# Designing a minibinder against a Pedobacter RidA family protein

The target, a RidA family protein from Pedobacter: MKKISITAIAILFSIASYAQNLNDKPFSAFREAGGLIFLSGQVGVPAPSFDQEVNQVFEKINTILISAGSSMDKIITVTVYLKDFGQYAKFNTLYKNYFKPPFPSRTCIGIAHLPQKASVEITVTARK

The starting binder, 71 residues long: QNKMRKFPLGDNGSILVYEKEDEDGEPYYNAVFFGVDKDGNLVEDPVEPPRDTTEEEVYELAAEKLREALQ

Computed backbone of the complex, before any changes:
Amino acid sequence: MKKISITAIAILFSIASYAQNLNDKPFSAFREAGGLIFLSGQVGVPAPSFDQEVNQVFEKINTILISAGSSMDKIITVTVYLKDFGQYAKFNTLYKNYFKPPFPSRTCIGIAHLPQKASVEITVTARK
Amino acid sequence: QNKMRKFPLGDNGSILVYEKEDEDGEPYYNAVFFGVDKDGNLVEDPVEPPRDTTEEEVYELAAEKLREALQ
Repeated sequence: MKKISITAIAILFSIASYAQNLNDKPFSAFREAGGLIFLSGQVGVPAPSFDQEVNQVFEKINTILISAGSSMDKIITVTVYLKDFGQYAKFNTLYKNYFKPPFPSRTCIGIAHLPQKASVEITVTARK
Repeated sequence: QNKMRKFPLGDNGSILVYEKEDEDGEPYYNAVFFGVDKDGNLVEDPVEPPRDTTEEEVYELAAEKLREALQ
């Protein structure tokens, strides 16, 4: 009987699990209907600070929009979920860097919890 | 200080590289990549290699992982 080391087995499981986790999400980056693009809500993946977390979320939204043939200036509505509403003024300062007037319509809601212990989640709808 | 550098990878992905500091104040680097694959799925993951990995090596590792995830 051929012996396989515990380490080799662990490495093989890690590689397979990693690939499966990347491809096994129960939601699309976006869906398109009626000339509109609907993005899944975006949270930050590990960021050192609230400012960096917000900037990462907008960079993710930008990446998804470009992949869909759209752009940040085609966003028509934004929904914001903030865990700490004490950060609202700072959020608005960061937010303004990503838009030009006329600004999209916006809802901003305080929330108790977000996935991955995120501090902010943002959903957008954009024109194609 | 926490620097962040952004690198687009084609039309469908991006890599962000973060400079961090260890307990002694020495810099080290982590990254995150994200992109949209050909099936419309968002692929994303942090890249947290050993702390002696250079900024360029962290970028190259993240880019390799993103390219594989986008195929």

The site combines a helical surface of the target, from Gln52 to Ser67, with two loop regions, one around Lys25 and Ala29 and another around Pro46 and Pro48. The binder faces it with four strands. All structures and changes in binding described here are predictions, not measurements.

Each variant is built on the current lead, initially the starting binder, and compared with it. Mutations are always in the binder.

## Lys6Ser/Pro8Ser

What happens when two residues in the first strand become serine?

The variant scores about level with the current lead and is not kept. Binder Lys6 packs against target Glu59 and forms a salt bridge with it, whereas Ser6 offers a hydrogen bond instead. Position 8 has no lasting contact either way. Although hydrogen bonds to target Gln56 and Lys25 also disappear, the result suggests that this salt bridge is replaceable.

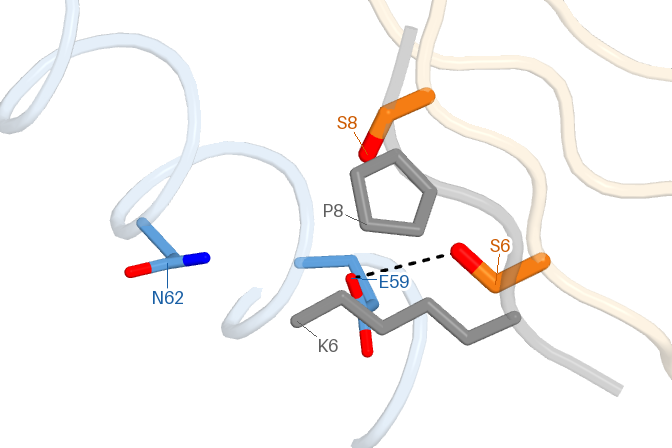
Lys6Ser/Pro8Ser with target Glu59 and Asn62, showing old side chains in gray, new ones in orange and target residues in blue. These views use one predicted model apiece and draw its polar contacts as dashes; a bond that most other predictions lack is treated as absent in the text.

## Val36Asn

How does an amide fare in place of a third-strand valine?

The modelled interface deteriorates sharply. Binder Val36 nestles against target Ala29, Ile64 and Ser67, but with Asn36 the binder cannot be placed reliably. This largely nonpolar patch probably suits valine, while a buried amide would give up water without finding enough hydrogen-bond partners.

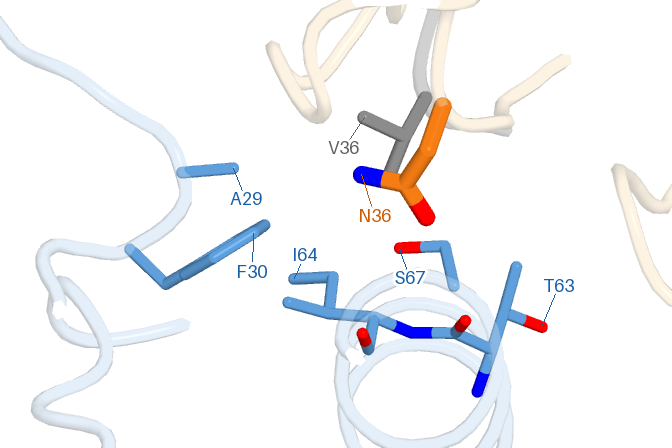
Val36Asn with target Ala29, Phe30, Thr63, Ile64 and Ser67.

## Tyr18Asp/Asp45Glu

What follows from these mutations in the second and fourth strands?

The pair is computed to be unfavorable. Binder Tyr18 lies against target Pro48 and Gln52 and hydrogen-bonds to Gln56, while binder Asp45 touches target Leu22 and bonds to the target's own Tyr18. The variant has no dependable binding arrangement. Trading a broad ring for a short, charged side chain is a plausible cause, though the two effects cannot be separated.

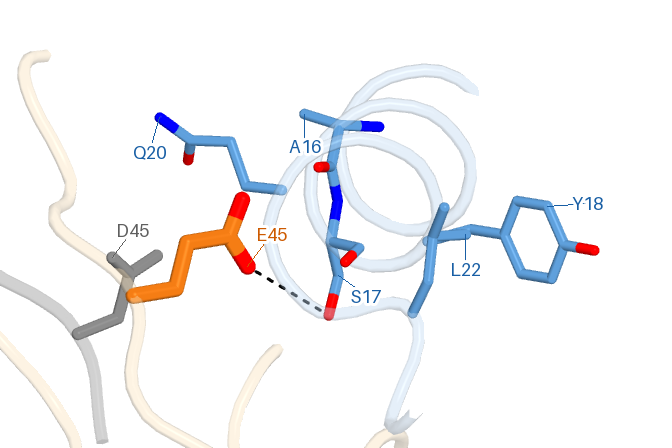
Asp45Glu with target Ala16, Ser17, Tyr18, Gln20 and Leu22.

## Phe33Trp/Asp39Asn

How does the design respond to a larger third-strand ring and a neutral loop residue?

It scores far above the starting binder and becomes the current lead. Binder Phe33 only grazes target Tyr18, Trp33 only grazes target Asn23, and position 39 has no stable contact before or after.

Nearby, binder Val32 shifts from target Val45 to Pro46 and Gln56, and binder Asp45 loses its hydrogen bond to target Tyr18. The binder may sit better overall, but the mutated residues' own contacts do not explain the gain, and neither can take sole credit.

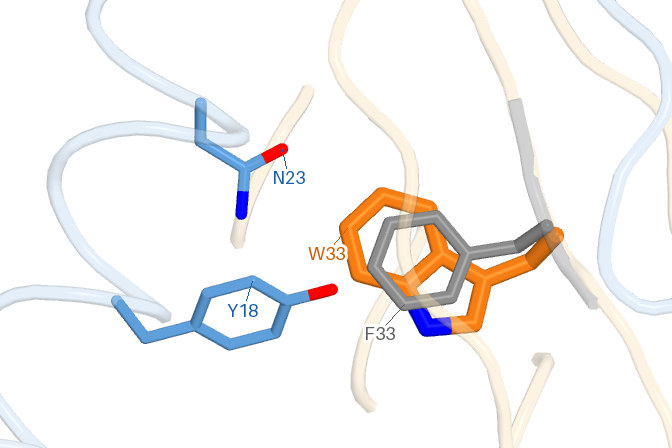
Phe33Trp with target Tyr18 and Asn23.

## Met4Gln/Val32Ser

What is the effect of polar replacements in the first and third strands?

The effect is computed to be strongly unfavorable. Binder Met4 only brushes target Gln52 and Asn55, whereas Gln4 packs against and hydrogen-bonds to both. However, binder Val32's packing against target Pro46 and Gln56 gives way to Ser32's faint contact with Val45 and Gln56. Binder Pro46 also parts from target Pro46. The new hydrogen bonds apparently cannot make up for the lost nonpolar packing.

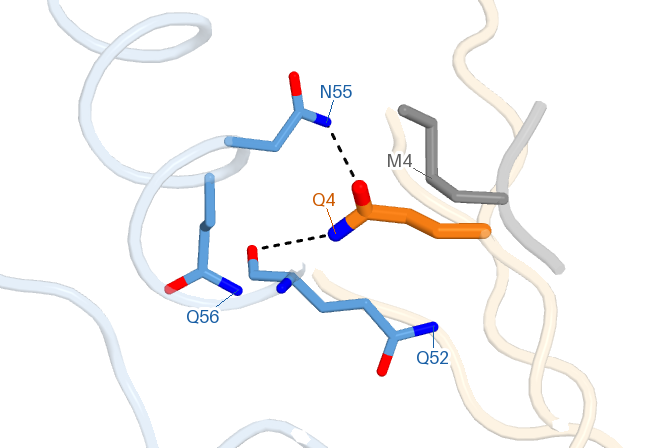
Met4Gln with target Gln52, Asn55 and Gln56.

## Asp11Met/Glu44Leu

What if acidic residues in a loop and the fourth strand become hydrophobic?

The variant scores far below the current lead, and its position on the target is uncertain. Binder Asp11 merely skims target Thr63, Ile66 and Ser67. Binder Glu44, however, forms salt bridges with target Lys25 and Lys60, and its backbone bonds to Asn23. Leucine cannot balance those positive charges, making it the likelier cause.

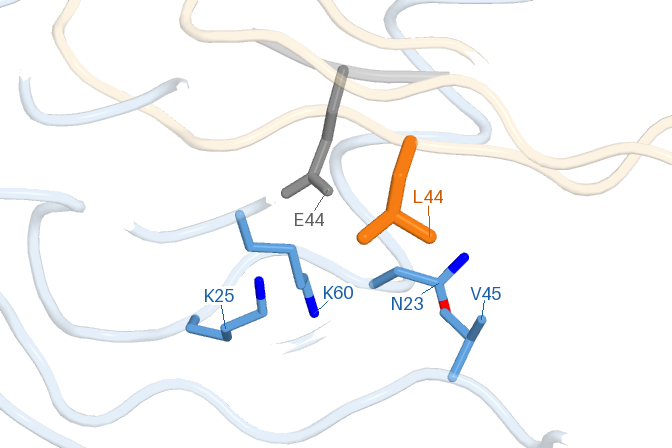
Glu44Leu with target Asn23, Lys25, Val45 and Lys60.

## Asn2Asp

What does a negative charge near the binder's N-terminus do?

The modelled interface holds roughly steady, and Asn2 stays. It rests against target Pro48, while Asp2 hydrogen-bonds to target Ser49 and, through the backbone, to Gln52. This loop position seems to accept either small polar residue.

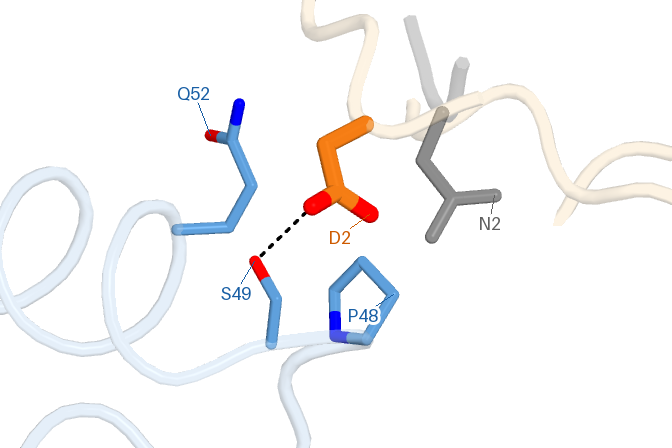
Asn2Asp with target Pro48, Ser49 and Gln52.

## Leu9Phe

How does an aromatic ring compare with leucine in the first strand?

The modelled interface improves, and Phe9 joins the current lead. Neither residue makes lasting contact with the target, although binder Met4 now packs against target Asn55. The ring might adjust how the strand sits, but the contacts leave the reason open.

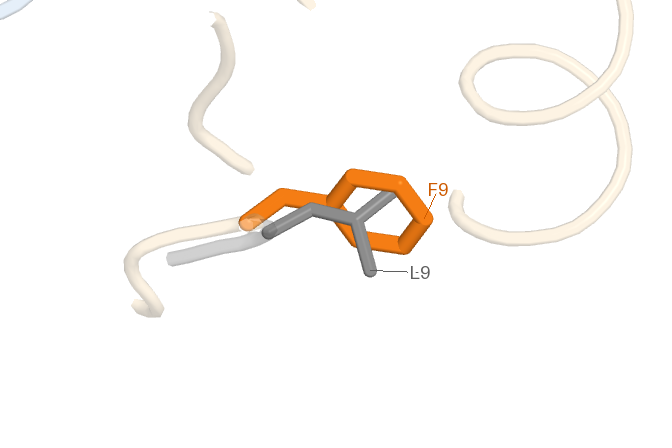
Leu9Phe, with no target residue close enough to be drawn.

## Met4Leu/Glu44Leu

Where does leucine at both of these strand positions leave the design?

It scores far below the current lead, with no reliable placement on the target. Binder Met4 had packed against target Asn55, and binder Glu44 had paired with target Lys25 and Lys60. A second large drop involving Glu44Leu points toward the lost charge, though branching at position 4 could contribute.

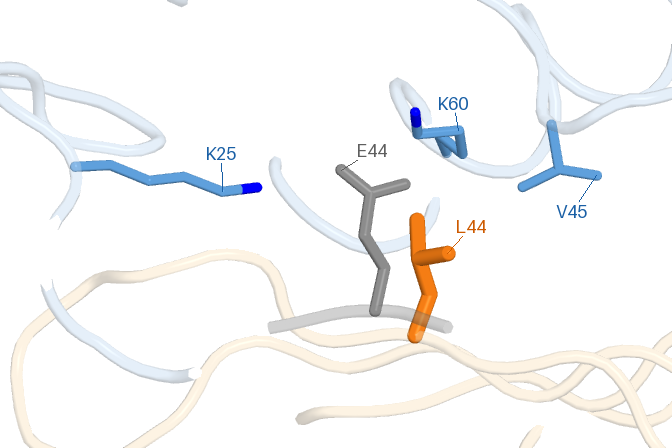
Glu44Leu with target Lys25, Val45 and Lys60.

## Leu16Tyr/Val43Pro

What comes of a tyrosine in the second strand and a proline in the fourth?

The modelled interface deteriorates greatly, and the way the binder docks becomes unclear. In the current lead, binder Leu16 lies against target Gln56 and Glu59, and binder Val43 against target Leu22. Tyrosine may crowd the helix, while proline, lacking a backbone NH, may distort the strand. Either could account for the result.

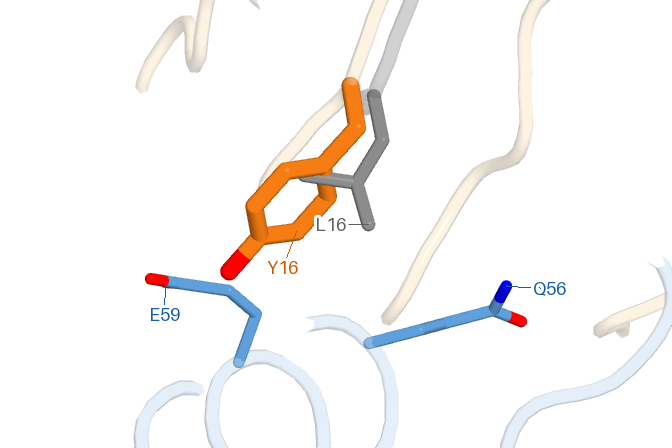
Leu16Tyr with target Gln56 and Glu59, the variant laid onto the earlier design's pose.

## Asn41Asp/Glu44Val

What happens when the fourth strand's negative charge moves to position 41?

The change is computed to be highly unfavorable. Binder Asn41 hydrogen-bonds to target Asn23, but Asp41 only skims target Phe27, Ser28 and Ala29. Val44 touches target Lys60 without either of Glu44's salt bridges, and the backbone bond between binder Gly40 and target Ala29 disappears. New packing by binder Lys20 on target Pro48 and binder Leu42 on target Lys60 seems a poor substitute for these polar links.

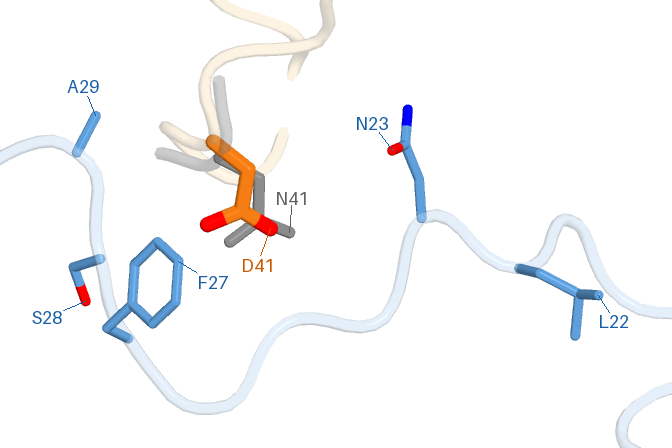
Asn41Asp with target Leu22, Asn23, Phe27, Ser28 and Ala29.

## Lys3Pro/Asn12Tyr

How do a first-strand proline and a second-strand tyrosine fare together?

They score below the current lead. Binder Lys3 has no stable contact, and Pro3 just reaches target Gln52. Tyr12 packs against target Ile66 and Ser67, where Asn12 only brushed Thr63 and Ser67. Meanwhile, binder Met4 leaves target Asn55, and binder Ser14 loses its hydrogen bond to target Thr63. The added packing may come at the cost of the neighboring strands' fit.

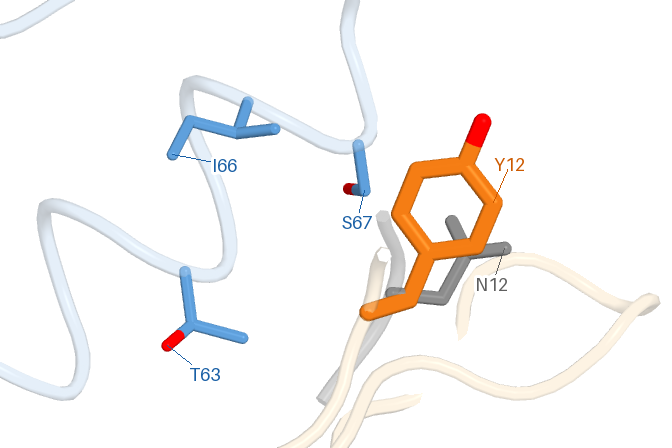
Asn12Tyr with target Thr63, Ile66 and Ser67.

## Val32His/Glu44Gln

What results from histidine in the third strand and glutamine in the fourth?

The modelled interface deteriorates substantially. Binder His32 keeps valine's contact with target Gln56 but loses target Pro46. Gln44 hydrogen-bonds to target Lys60 in place of the salt bridges, and binder Leu42 loses its backbone bond to target Lys25. Since glutamine closely matches glutamate in shape, charge probably matters here, although His32 may share the responsibility.

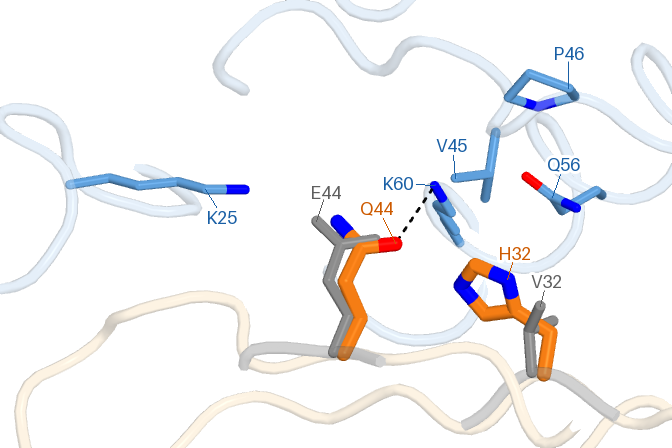
Val32His/Glu44Gln with target Lys25, Val45, Pro46, Gln56 and Lys60.

## Pro46Val

How does valine compare with the fourth strand's proline?

The mutation is computed to be unfavorable. Both residues pack against the target's Pro46, but with valine, binder Val32 loses target Pro46 and Gln56, and binder Met4 loses target Asn55. Proline's rigid ring may help hold the surrounding sheet in position.

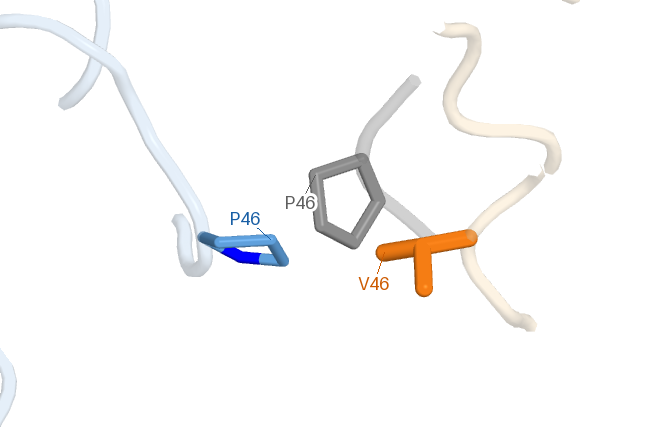
Binder Pro46Val with target Pro46.

## Lys20Leu/Asn41Gln

What do a second-strand leucine and a longer fourth-strand amide bring?

The variant scores above the current lead and replaces it. Binder Lys20 has no lasting contact, and Leu20 lightly touches target Pro48. Binder Gln41 exchanges asparagine's hydrogen bond to target Asn23 for bonds to the backbone of target Lys25 and Phe27. Its extra reach may secure this loop, but the gain belongs to the pair.

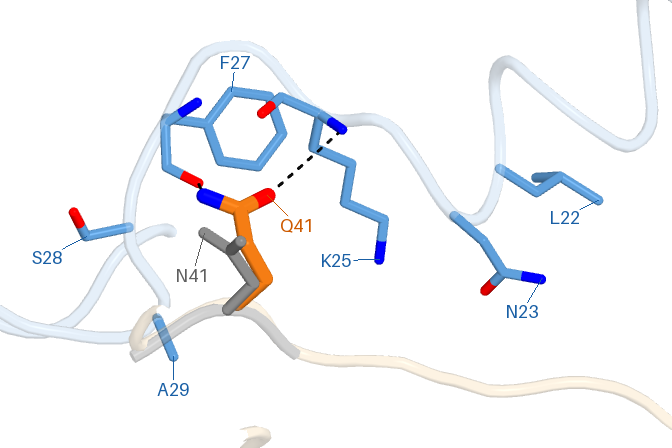
Asn41Gln with target Leu22, Asn23, Lys25, Phe27, Ser28 and Ala29.

## Lys6Glu/Leu42Val

What follows from a charge reversal in the first strand and a shorter side chain in the fourth?

The design scores far below the current lead. Binder Glu6 still touches target Glu59, but like charges now meet where lysine formed a salt bridge. Binder Val42 keeps leucine's contact with target Ile64 and adds Ala29, yet loses the backbone bond to Lys25. Binder Ser14 also loses its bond to target Thr63. Since serine was tolerated at position 6, repulsion or the change at 42 is a likelier cause than the missing salt bridge.

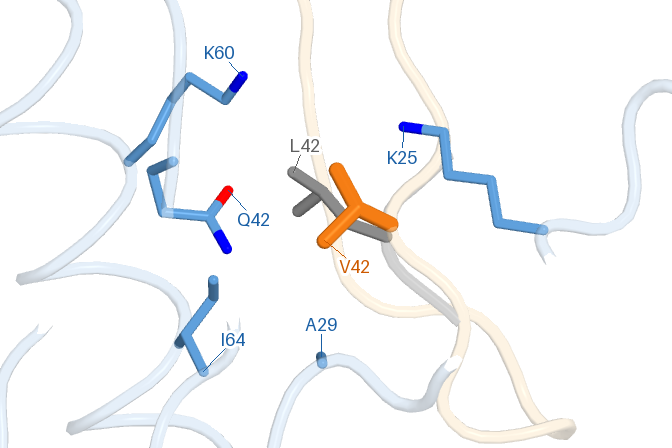
Leu42Val with target Lys25, Ala29, Gln42, Lys60 and Ile64.

## What the predictions favor

The best design carries Leu9Phe/Lys20Leu/Phe33Trp/Asp39Asn/Asn41Gln and scores far above the start, with a confidently predicted interface.

Its sequence: QNKMRKFPFGDNGSILVYELEDEDGEPYYNAVWFGVDKNGQLVEDPVEPPRDTTEEEVYELAAEKLREALQ

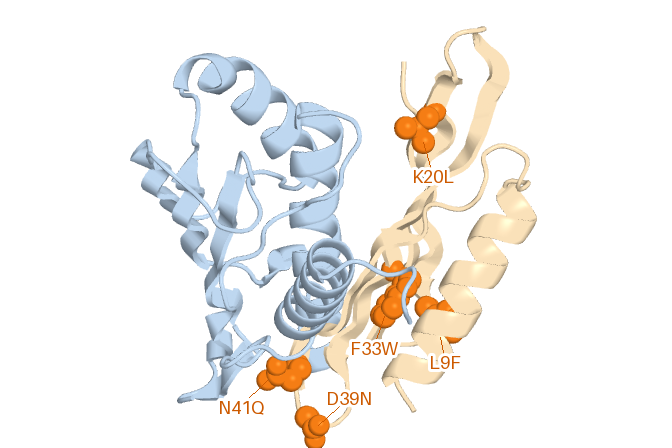
The final complex, with the target in pale blue, the binder in pale orange and side chains that differ from the start as orange spheres.

Along the target's helix, the predictions favor a nonpolar binder face: Val36 against target Ala29, Ile64 and Ser67, Val32 against target Pro46 and Gln56, and Tyr18 against target Pro48 and Gln52. Binder Met4, Leu16, Phe34 and Leu42 extend this packing, and Pro46 appears to support it. The evidence is clearest for Val36 and Pro46, each mutated alone.

Polar links complete the modelled interface. Binder Glu44 pairs with target Lys25 and Lys60, and every variant lacking it scores far lower, though each carries a second mutation. Binder Gln41 and the backbones of Gly40 and Leu42 hold the target loop from Lys25 to Ala29, while binder Ser14 bonds to target Thr63. Binder positions 2 and 6 accept some polar alternatives, and Phe9 and the Trp33/Asn39 pair are favored despite little direct contact.

The predictions argue against polar replacements at binder positions 32 and 36, removing the ring at 18 or the charge at 44, an acid facing target Glu59, and, more tentatively, new prolines within the strands.